# Reshaping a nanobody against a beetle fatty acid-binding protein

The starting design is a 116-residue nanobody (VHH) with no convincing modelled position on its target, the muscle fatty acid-binding protein from Elateroidea. All structures and binding outcomes here are computational estimates, and none has been measured.

Target sequence: MALDAFLGKKYKLESSENFDEYLKAIGVNIMLRKVANTASPVVELTKSGDQYTISSVTTFRTIVVSFKDGVEFETDTVDGRKVKSTITVDGTTLHEVQKDASGKEHTIDRLFSENEIKMVLKYDDIVCIRIYKSQ

Starting nanobody: QVQLQESGGGLVQAGGSLRLSCAASGNIDEITIMGWYRQAPGKEREFVAGIYTGVAVYADSVKGRFTISRDNAKNTVYLQMNSLKPEDTAVYYCAAGFWGGVSEYWGQGTQVTVSS

Predicted starting complex, target first:
């Protein structure tokens, strides 16, 4: 699979646009938003069998998400609310759809390349772009 | 359960300083974030400052005037409030929680009154 070329590579956040607006729109309280906006995570994608794992490591927290291509799973938002998520693999892109308890959706696309991951988060009319550069 | 006890509120003249303290007790091992909110009469409660593992964050209205710090040995968070203004008059609430947001703990509040 084309995505396999990027397994085990580490990418560090370099730039972020509209992240606070995105977090506010999905309901994250201001204290958590302020802390989240100080982070520069290092992201890594790994695979074991048919299971992928995305890790996001900061100086104060590690977030780990494990999934199978196209298989819905339960996960938490950054503020701990339960959501249903489905992540699909499309070439070098991970497409994620999260549904909250009300059925409202938001999407997270991760476009992998040798030099970067482009993360595009969408909710309503808000588009947040986060660029991670390879280490 | 976690209990939060504020202290250090009071009456102070504009331009003055106060230091608030909030001591946490009980099952404190899961607390990862502590901070302060305030509520003036007739207004909604608003964020003032928070601290997580040494990372301090502030509301824009208090940046440069207020400093939050934490003494982990005493499980106590402090809010140093300098250059106080009449608009800082409010009940100040200590808040504590953990990443995940399932439970938030609140103190009883301490009154800060800034006279002109």
């Amino acid at each position: 699979m084309a995505l396999d070329a990027f397994l085990g590579k580490k990418y560090k956040l370099e730039s972020s646009e509209n992240f606070d607006e995105y977090l506010k729109a999905i309901g994250v309280n201001i204290m958590l938003r302020k802390v989240a906006n100080t982070a520069s995570p290092v992201v890594e994608l790994t695979k074991s069998g048919d299971q992928y794992t995305i890790s996001s490591v900061t100086t104060f927290r590690t977030i780990v998400v494990s999934f199978k291509d196209g298989v819905e799973f339960e996960t938490d938002t950054v503020d701990g609310r339960k959501v249903k998520s489905t992540i699909t693999v499309d070439g070098t892109t991970l497409h994620e759809v999260q549904k909250d308890a009300s059925g409202k959706e938001h999407t997270i696309d991760r476009l992998f390349s040798e030099n970067e991951i482009k993360m595009v988060l969408k909710y309503d009319d808000i588009v947040c772009i986060r660029i991670y550069k390879s280490q | 359960q976690v209990q939060l006890q504020e202290s250090g509120g009071g009456l102070v003249q504009a331009g003055g300083s106060l230091r608030l303290s909030c001591a946490a007790s009980g099952n404190i091992d899961e607390i990862t974030i502590m901070g302060w909110y305030r509520q003036a009469p007739g207004k909604e409660r608003e964020f003032v400052a928070g601290i997580y593992t040494g990372v301090a964050v502030y509301a824009d209205s208090v940046k440069g005037r207020f400093t939050i710090s934490r003494d982990n040995a005493k499980n106590t968070v402090y809010l140093q409030m300098n250059s106080l203004k009449p608009e800082d008059t409010a009940v100040y609430y200590c808040a504590a929680g953990f990443w995940g947001g399932v439970s938030e703990y609140w103190g009883q509040g301490t009154q800060v009154t800034v006279s002109s």

Residues are numbered sequentially along each chain, without an antibody numbering scheme. Each round makes one change to the template, the best design so far.

## V102N

What's the likely effect of V102N? Likely a large gain in binding. Swapping a hydrophobic side chain for a small polar amide in CDR3 gives the nanobody a credible pose where it had none. N102 itself only grazes the target's loop residues G27 and N29, too little to explain the gain. Asparagine may instead suit the shape of CDR3 or tolerate solvent better. This variant becomes the template.

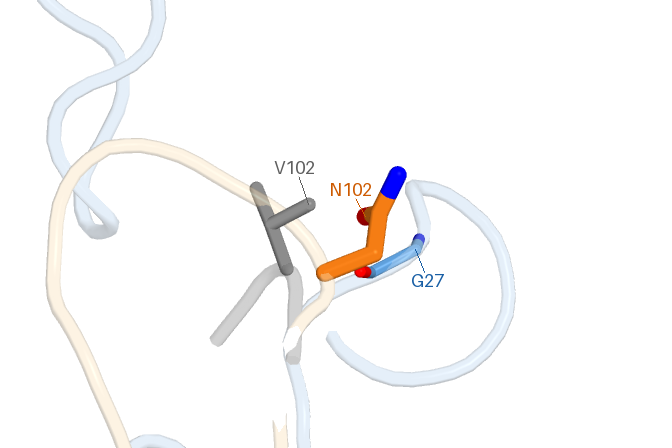
V102N near the target's G27, with the old binder laid onto the new pose, the old side chain gray, the new one orange and target residues blue. In every panel, a dashed line is a polar contact in that particular model; a bond that most other predictions lack is treated as absent in the text.

## F98W

Would F98W make the binder better? Probably not; it looks far worse. In the template, F98 of CDR3 hydrogen-bonds through its backbone to the target's N29. With tryptophan, the nanobody no longer finds a reliable pose. The larger ring could, in principle, leave that backbone bond alone, so it may be disturbing how the loop sits. F98 stays.

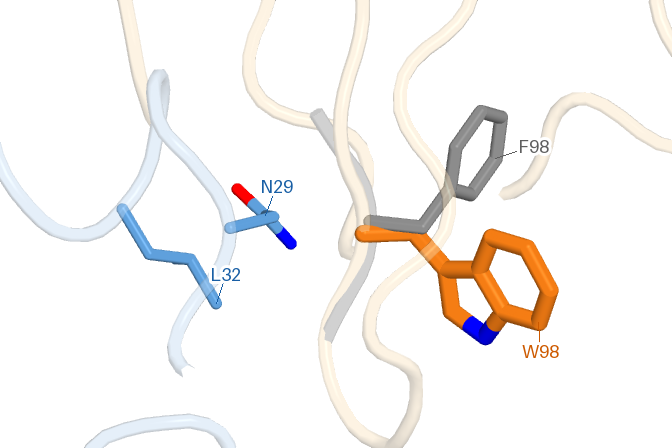
F98W beside the target's N29 and L32.

## G100A

Does G100A make the binder–target association less stable? Yes, association is predicted to weaken. G100 in CDR3 makes a backbone-to-backbone hydrogen bond with the target's D79, whereas alanine only brushes D79 and G80. The binder's W99 gains a backbone bond to the target's G80, apparently without making up the difference. Even a methyl group may hinder the close approach that glycine allows, and the change is dropped.

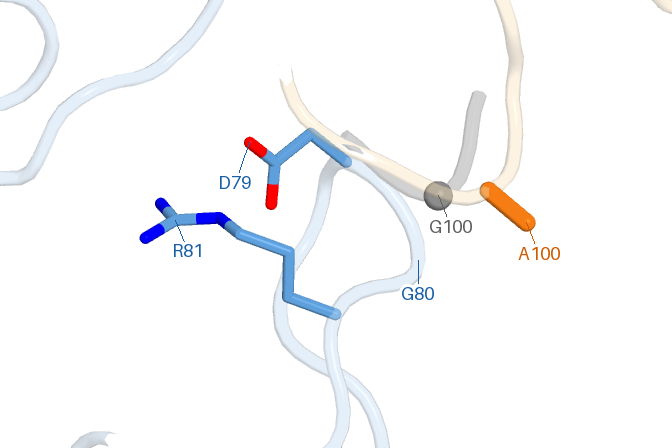
G100A with the target's D79, G80 and R81.

## G101Y

What's the likely effect of G101Y? Likely a loss in binding. G101 in CDR3 lies in faint contact with the target's N29, D79 and R81, and tyrosine forms a backbone hydrogen bond to N29. An added bond does not explain a loss; perhaps the loop needs glycine's flexibility here. The template keeps G101.

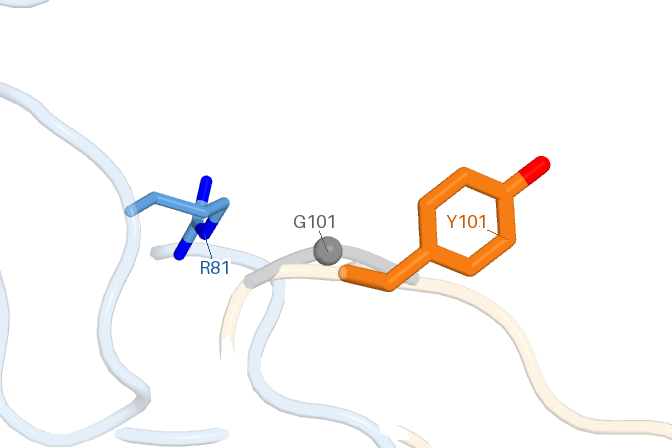
G101Y next to the target's R81.

## S103Y

Would S103Y make the binder better? Probably not; it looks worse. The backbone of S103 in CDR3 hydrogen-bonds to the target's N29, while tyrosine makes no lasting contact. The binder's F98 also loses its bond to N29.

Elsewhere, the binder's F47 gains packing against the target's I30 and M31, and its V57 trades the target's F60 for K34. The binder's I33 lets go of the target's V35. The bulky ring seems to unseat CDR3 from N29, so serine stays.

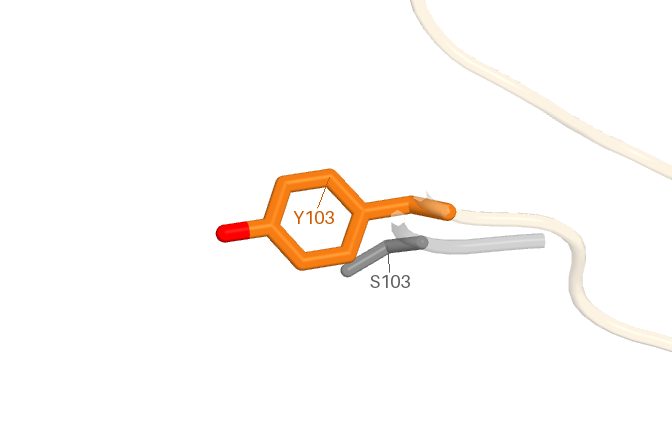
S103Y, with the old binder laid onto the new pose and no target residue close enough to be drawn.

## V57W

Does V57W make the association less stable? No, it is predicted to become more stable. V57 in CDR2 rests against the target's T38 and F60. Tryptophan keeps both, reaches the helix residues K34 and V35, and adds a hydrogen bond to T38. Its broad indole ring can cover nonpolar surface, including the stem of a lysine, while also offering a hydrogen-bond donor. That combination plausibly explains the gain, and W57 joins N102 in the template.

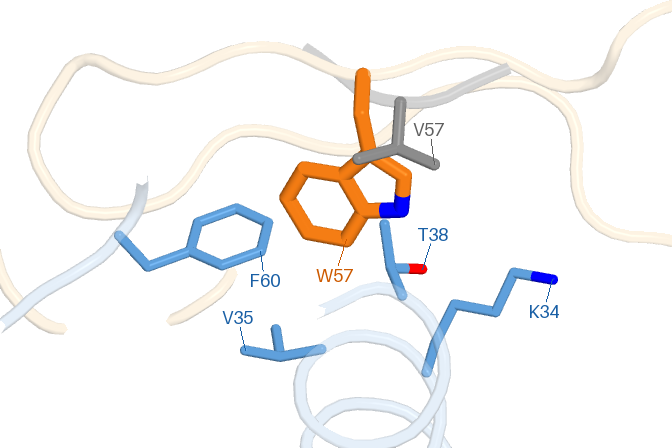
V57W among the target's K34, V35, T38 and F60.

## Y52R

What's the likely effect of Y52R? Likely a large loss in binding. Y52 in CDR2 packs against the target's V35 and F60, but arginine keeps only a glancing contact with F60. The binder's neighbouring T53 also loses its hydrogen bond to the F60 backbone. A flexible, charged side chain appears to be a poor substitute for a ring against these hydrophobic residues. Y52 is retained.

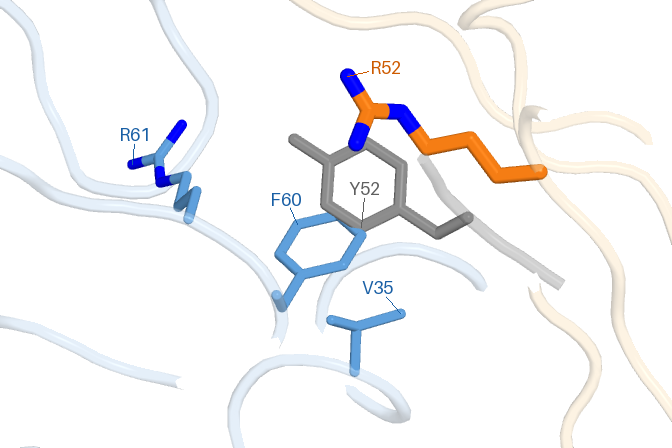
Y52R with the target's V35, F60 and R61.

## G97S

Would G97S make the binder better? Probably not; it looks about unchanged. G97 in CDR3 sits lightly against the target's N29, M31 and L32, and serine packs against L32.

The binder's T32 gains contact with L32 too, and its F47 with the target's I30 and M31. In exchange, the binder's I33 loses L32, its A95 loses M31, and its T53 loses the bond to the target's F60. These gains and losses seem to cancel, and the template keeps glycine.

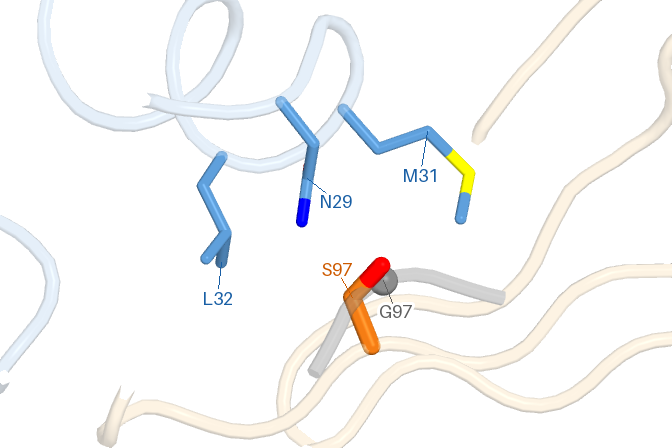
G97S facing the target's N29, M31 and L32.

## G97V

Does G97V make the association less stable? Yes, it is expected to be less stable. Valine presses against the target's N29, M31 and L32, which glycine only skims. The binder's W99 picks up the target's V35, and its E104 gains a hydrogen bond to N29 but stops packing on the target's I30. As with serine, the binder's T53 bond and A95 contact disappear. The branched side chain may wedge the surfaces out of their best fit, so it is not kept.

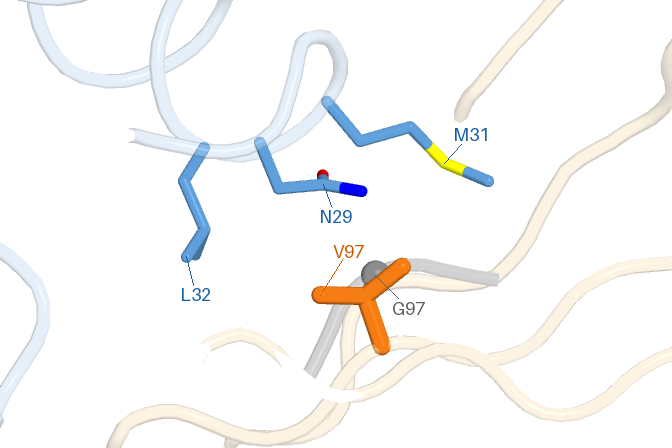
G97V facing the target's N29, M31 and L32.

## Y52S

What's the likely effect of Y52S? Likely a large loss in binding. Serine gives up tyrosine's packing against the target's V35 and F60 and makes no consistent contact of its own. The binder's T53 loses its bond to F60, and its W57 loses both the packing on the target's K34 and the bond to T38. Since a long side chain and a short one both fare badly, the tyrosine ring probably helps seat CDR2 as a whole. It stays.

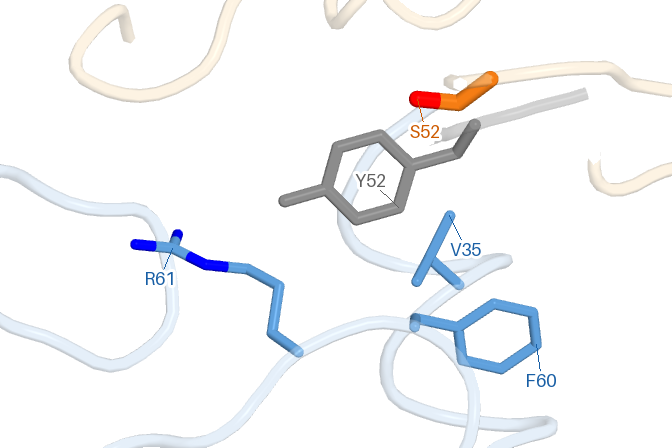
Y52S with the target's V35, F60 and R61.

## G100Q

Would G100Q make the binder better? Probably not; it looks worse. Like alanine, glutamine loses the backbone bond to the target's D79 and merely grazes D79 and G80. The binder's W99 also comes off D79, its Y52 comes off the target's V35, and its T53 loses the bond to the target's F60. Two quite different side chains break the same D79 bond, which suggests that this spot needs glycine. G100 remains.

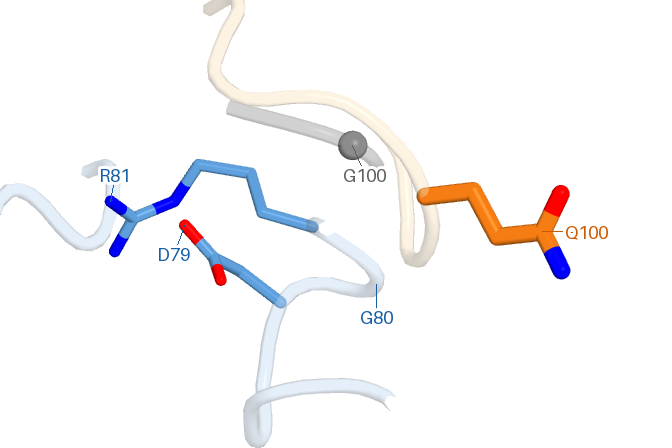
G100Q with the target's D79, G80 and R81.

## E104R

Does E104R make the association less stable? Yes, it is predicted to become far less stable. E104 in CDR3 lies against the target's N29 and I30, and with arginine the nanobody has no dependable pose. These residues are at the start of a helix, where exposed backbone NH groups often favor a negative charge. Reversing the charge may spoil that match, though the extra length could also matter. Glutamate stays.

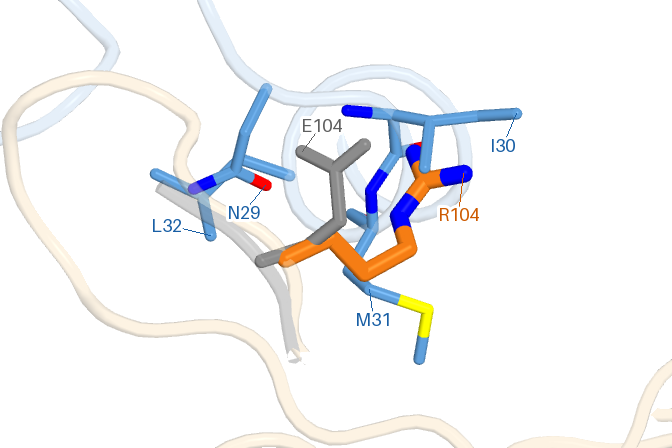
E104R, with the variant laid onto the earlier design's pose, near the target's N29, I30, M31 and L32.

## G97N

What's the likely effect of G97N? Likely a loss in binding. Asparagine packs against the target's M31 and L32 more firmly than glycine does. The binder's F47 gains the target's I30 and M31, and its W99 gains V35. However, the binder's I33 loses L32, its E104 loses I30, and its T53 loses the bond to the target's F60.

All three substitutions at 97 break that T53 bond, so it cannot alone explain why serine is tolerated. Only the larger valine and asparagine cost E104 its packing on I30, hinting at a size limit. Glycine is kept.

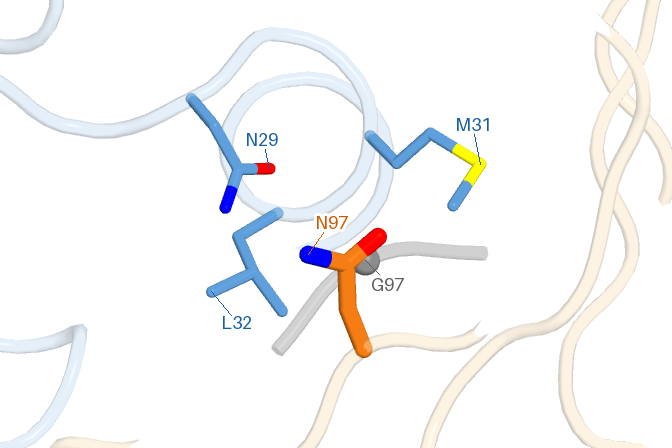
G97N facing the target's N29, M31 and L32.

## I33Y

Would I33Y make the binder better? Probably not; it looks far worse. I33 in CDR1 packs against the target's M31, L32 and V35. Tyrosine touches the same residues, but the pose shifts. The binder's T32 gains V35, and its F47 moves from the target's K34 to I30 and M31. The binder's T53 and V55 lose their respective hydrogen bond and packing with the target's F60. The ring is probably too large for this spot and displaces CDR2, so the change is discarded.

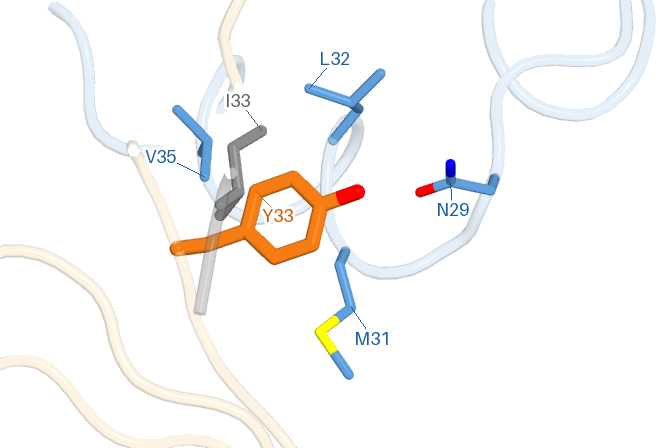
I33Y against the target's N29, M31, L32 and V35.

## I33V

Does I33V make the association less stable? No, the modelled association becomes more stable. Valine meets the same target residues as isoleucine, M31, L32 and V35, so the contacts alone do not explain the gain. With one carbon fewer, it may fit the helix more comfortably, in keeping with tyrosine's poor showing. V33 enters the template.

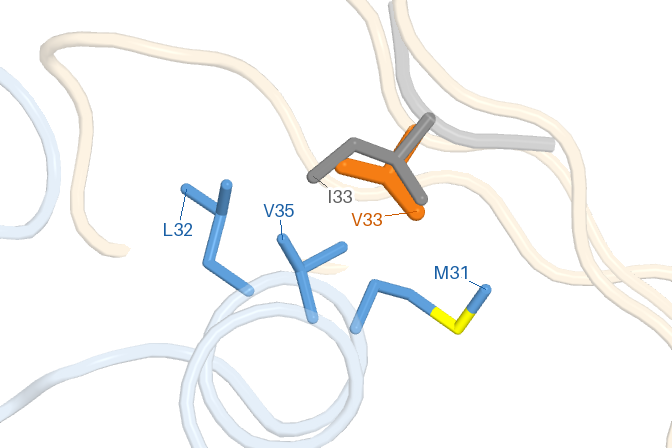
I33V against the target's M31, L32 and V35.

## The final design

The best design carries I33V+V57W+V102N. It is predicted to bind far better than the start, and its interface is modelled with confidence.

Final nanobody: QVQLQESGGGLVQAGGSLRLSCAASGNIDEITVMGWYRQAPGKEREFVAGIYTGVAWYADSVKGRFTISRDNAKNTVYLQMNSLKPEDTAVYYCAAGFWGGNSEYWGQGTQVTVSS

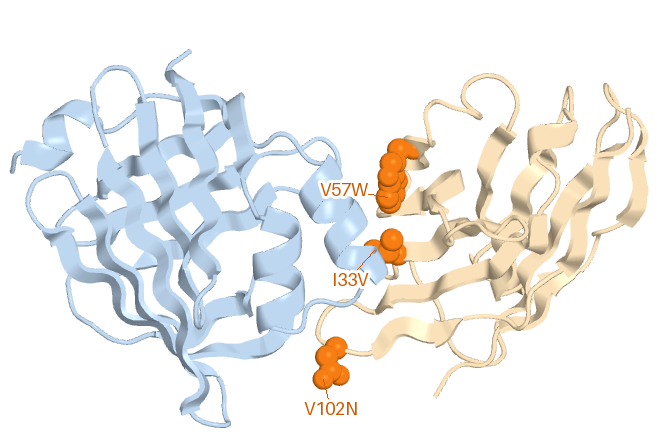
The whole final complex, with the target pale blue, the binder pale orange and the side chains changed from the start as orange spheres.

## What this target wants from a binder

The predictions favor closely fitted hydrophobic cover for the target's helical I30, M31, L32 and V35. On the binder, a compact V33 meets the last three, helped by A95 on M31 and by the framework's Y37 and W106 around I30. The framework's F47 rests on the target's K34.

In CDR2, they favor aromatic side chains that can also hydrogen-bond. Y52 packs against the target's V35, F60 and R61 and bonds to R61, while W57 spans K34, V35, T38 and F60 and bonds to T38. The binder's T53 and V55 complete the hold on F60.

In CDR3, they favor preserving backbone bonds, from F98 and S103 to the target's N29 and from G100 to its D79. The binder's W99 covers the target's L32, R61 and V78 to G80, and its acidic E104 bonds to the I30 backbone. Asparagine is preferred to valine at 102, despite making little contact.

The models argue against giving up the ring at binder position 52, replacing glycine at 100 or putting arginine at 104. They also disfavor anything larger than serine at 97 and extra bulk at 33, 98, 101 or 103. Among the changes tried, a larger side chain is predicted to help only at 57, where it reaches new target surface and keeps its old contacts.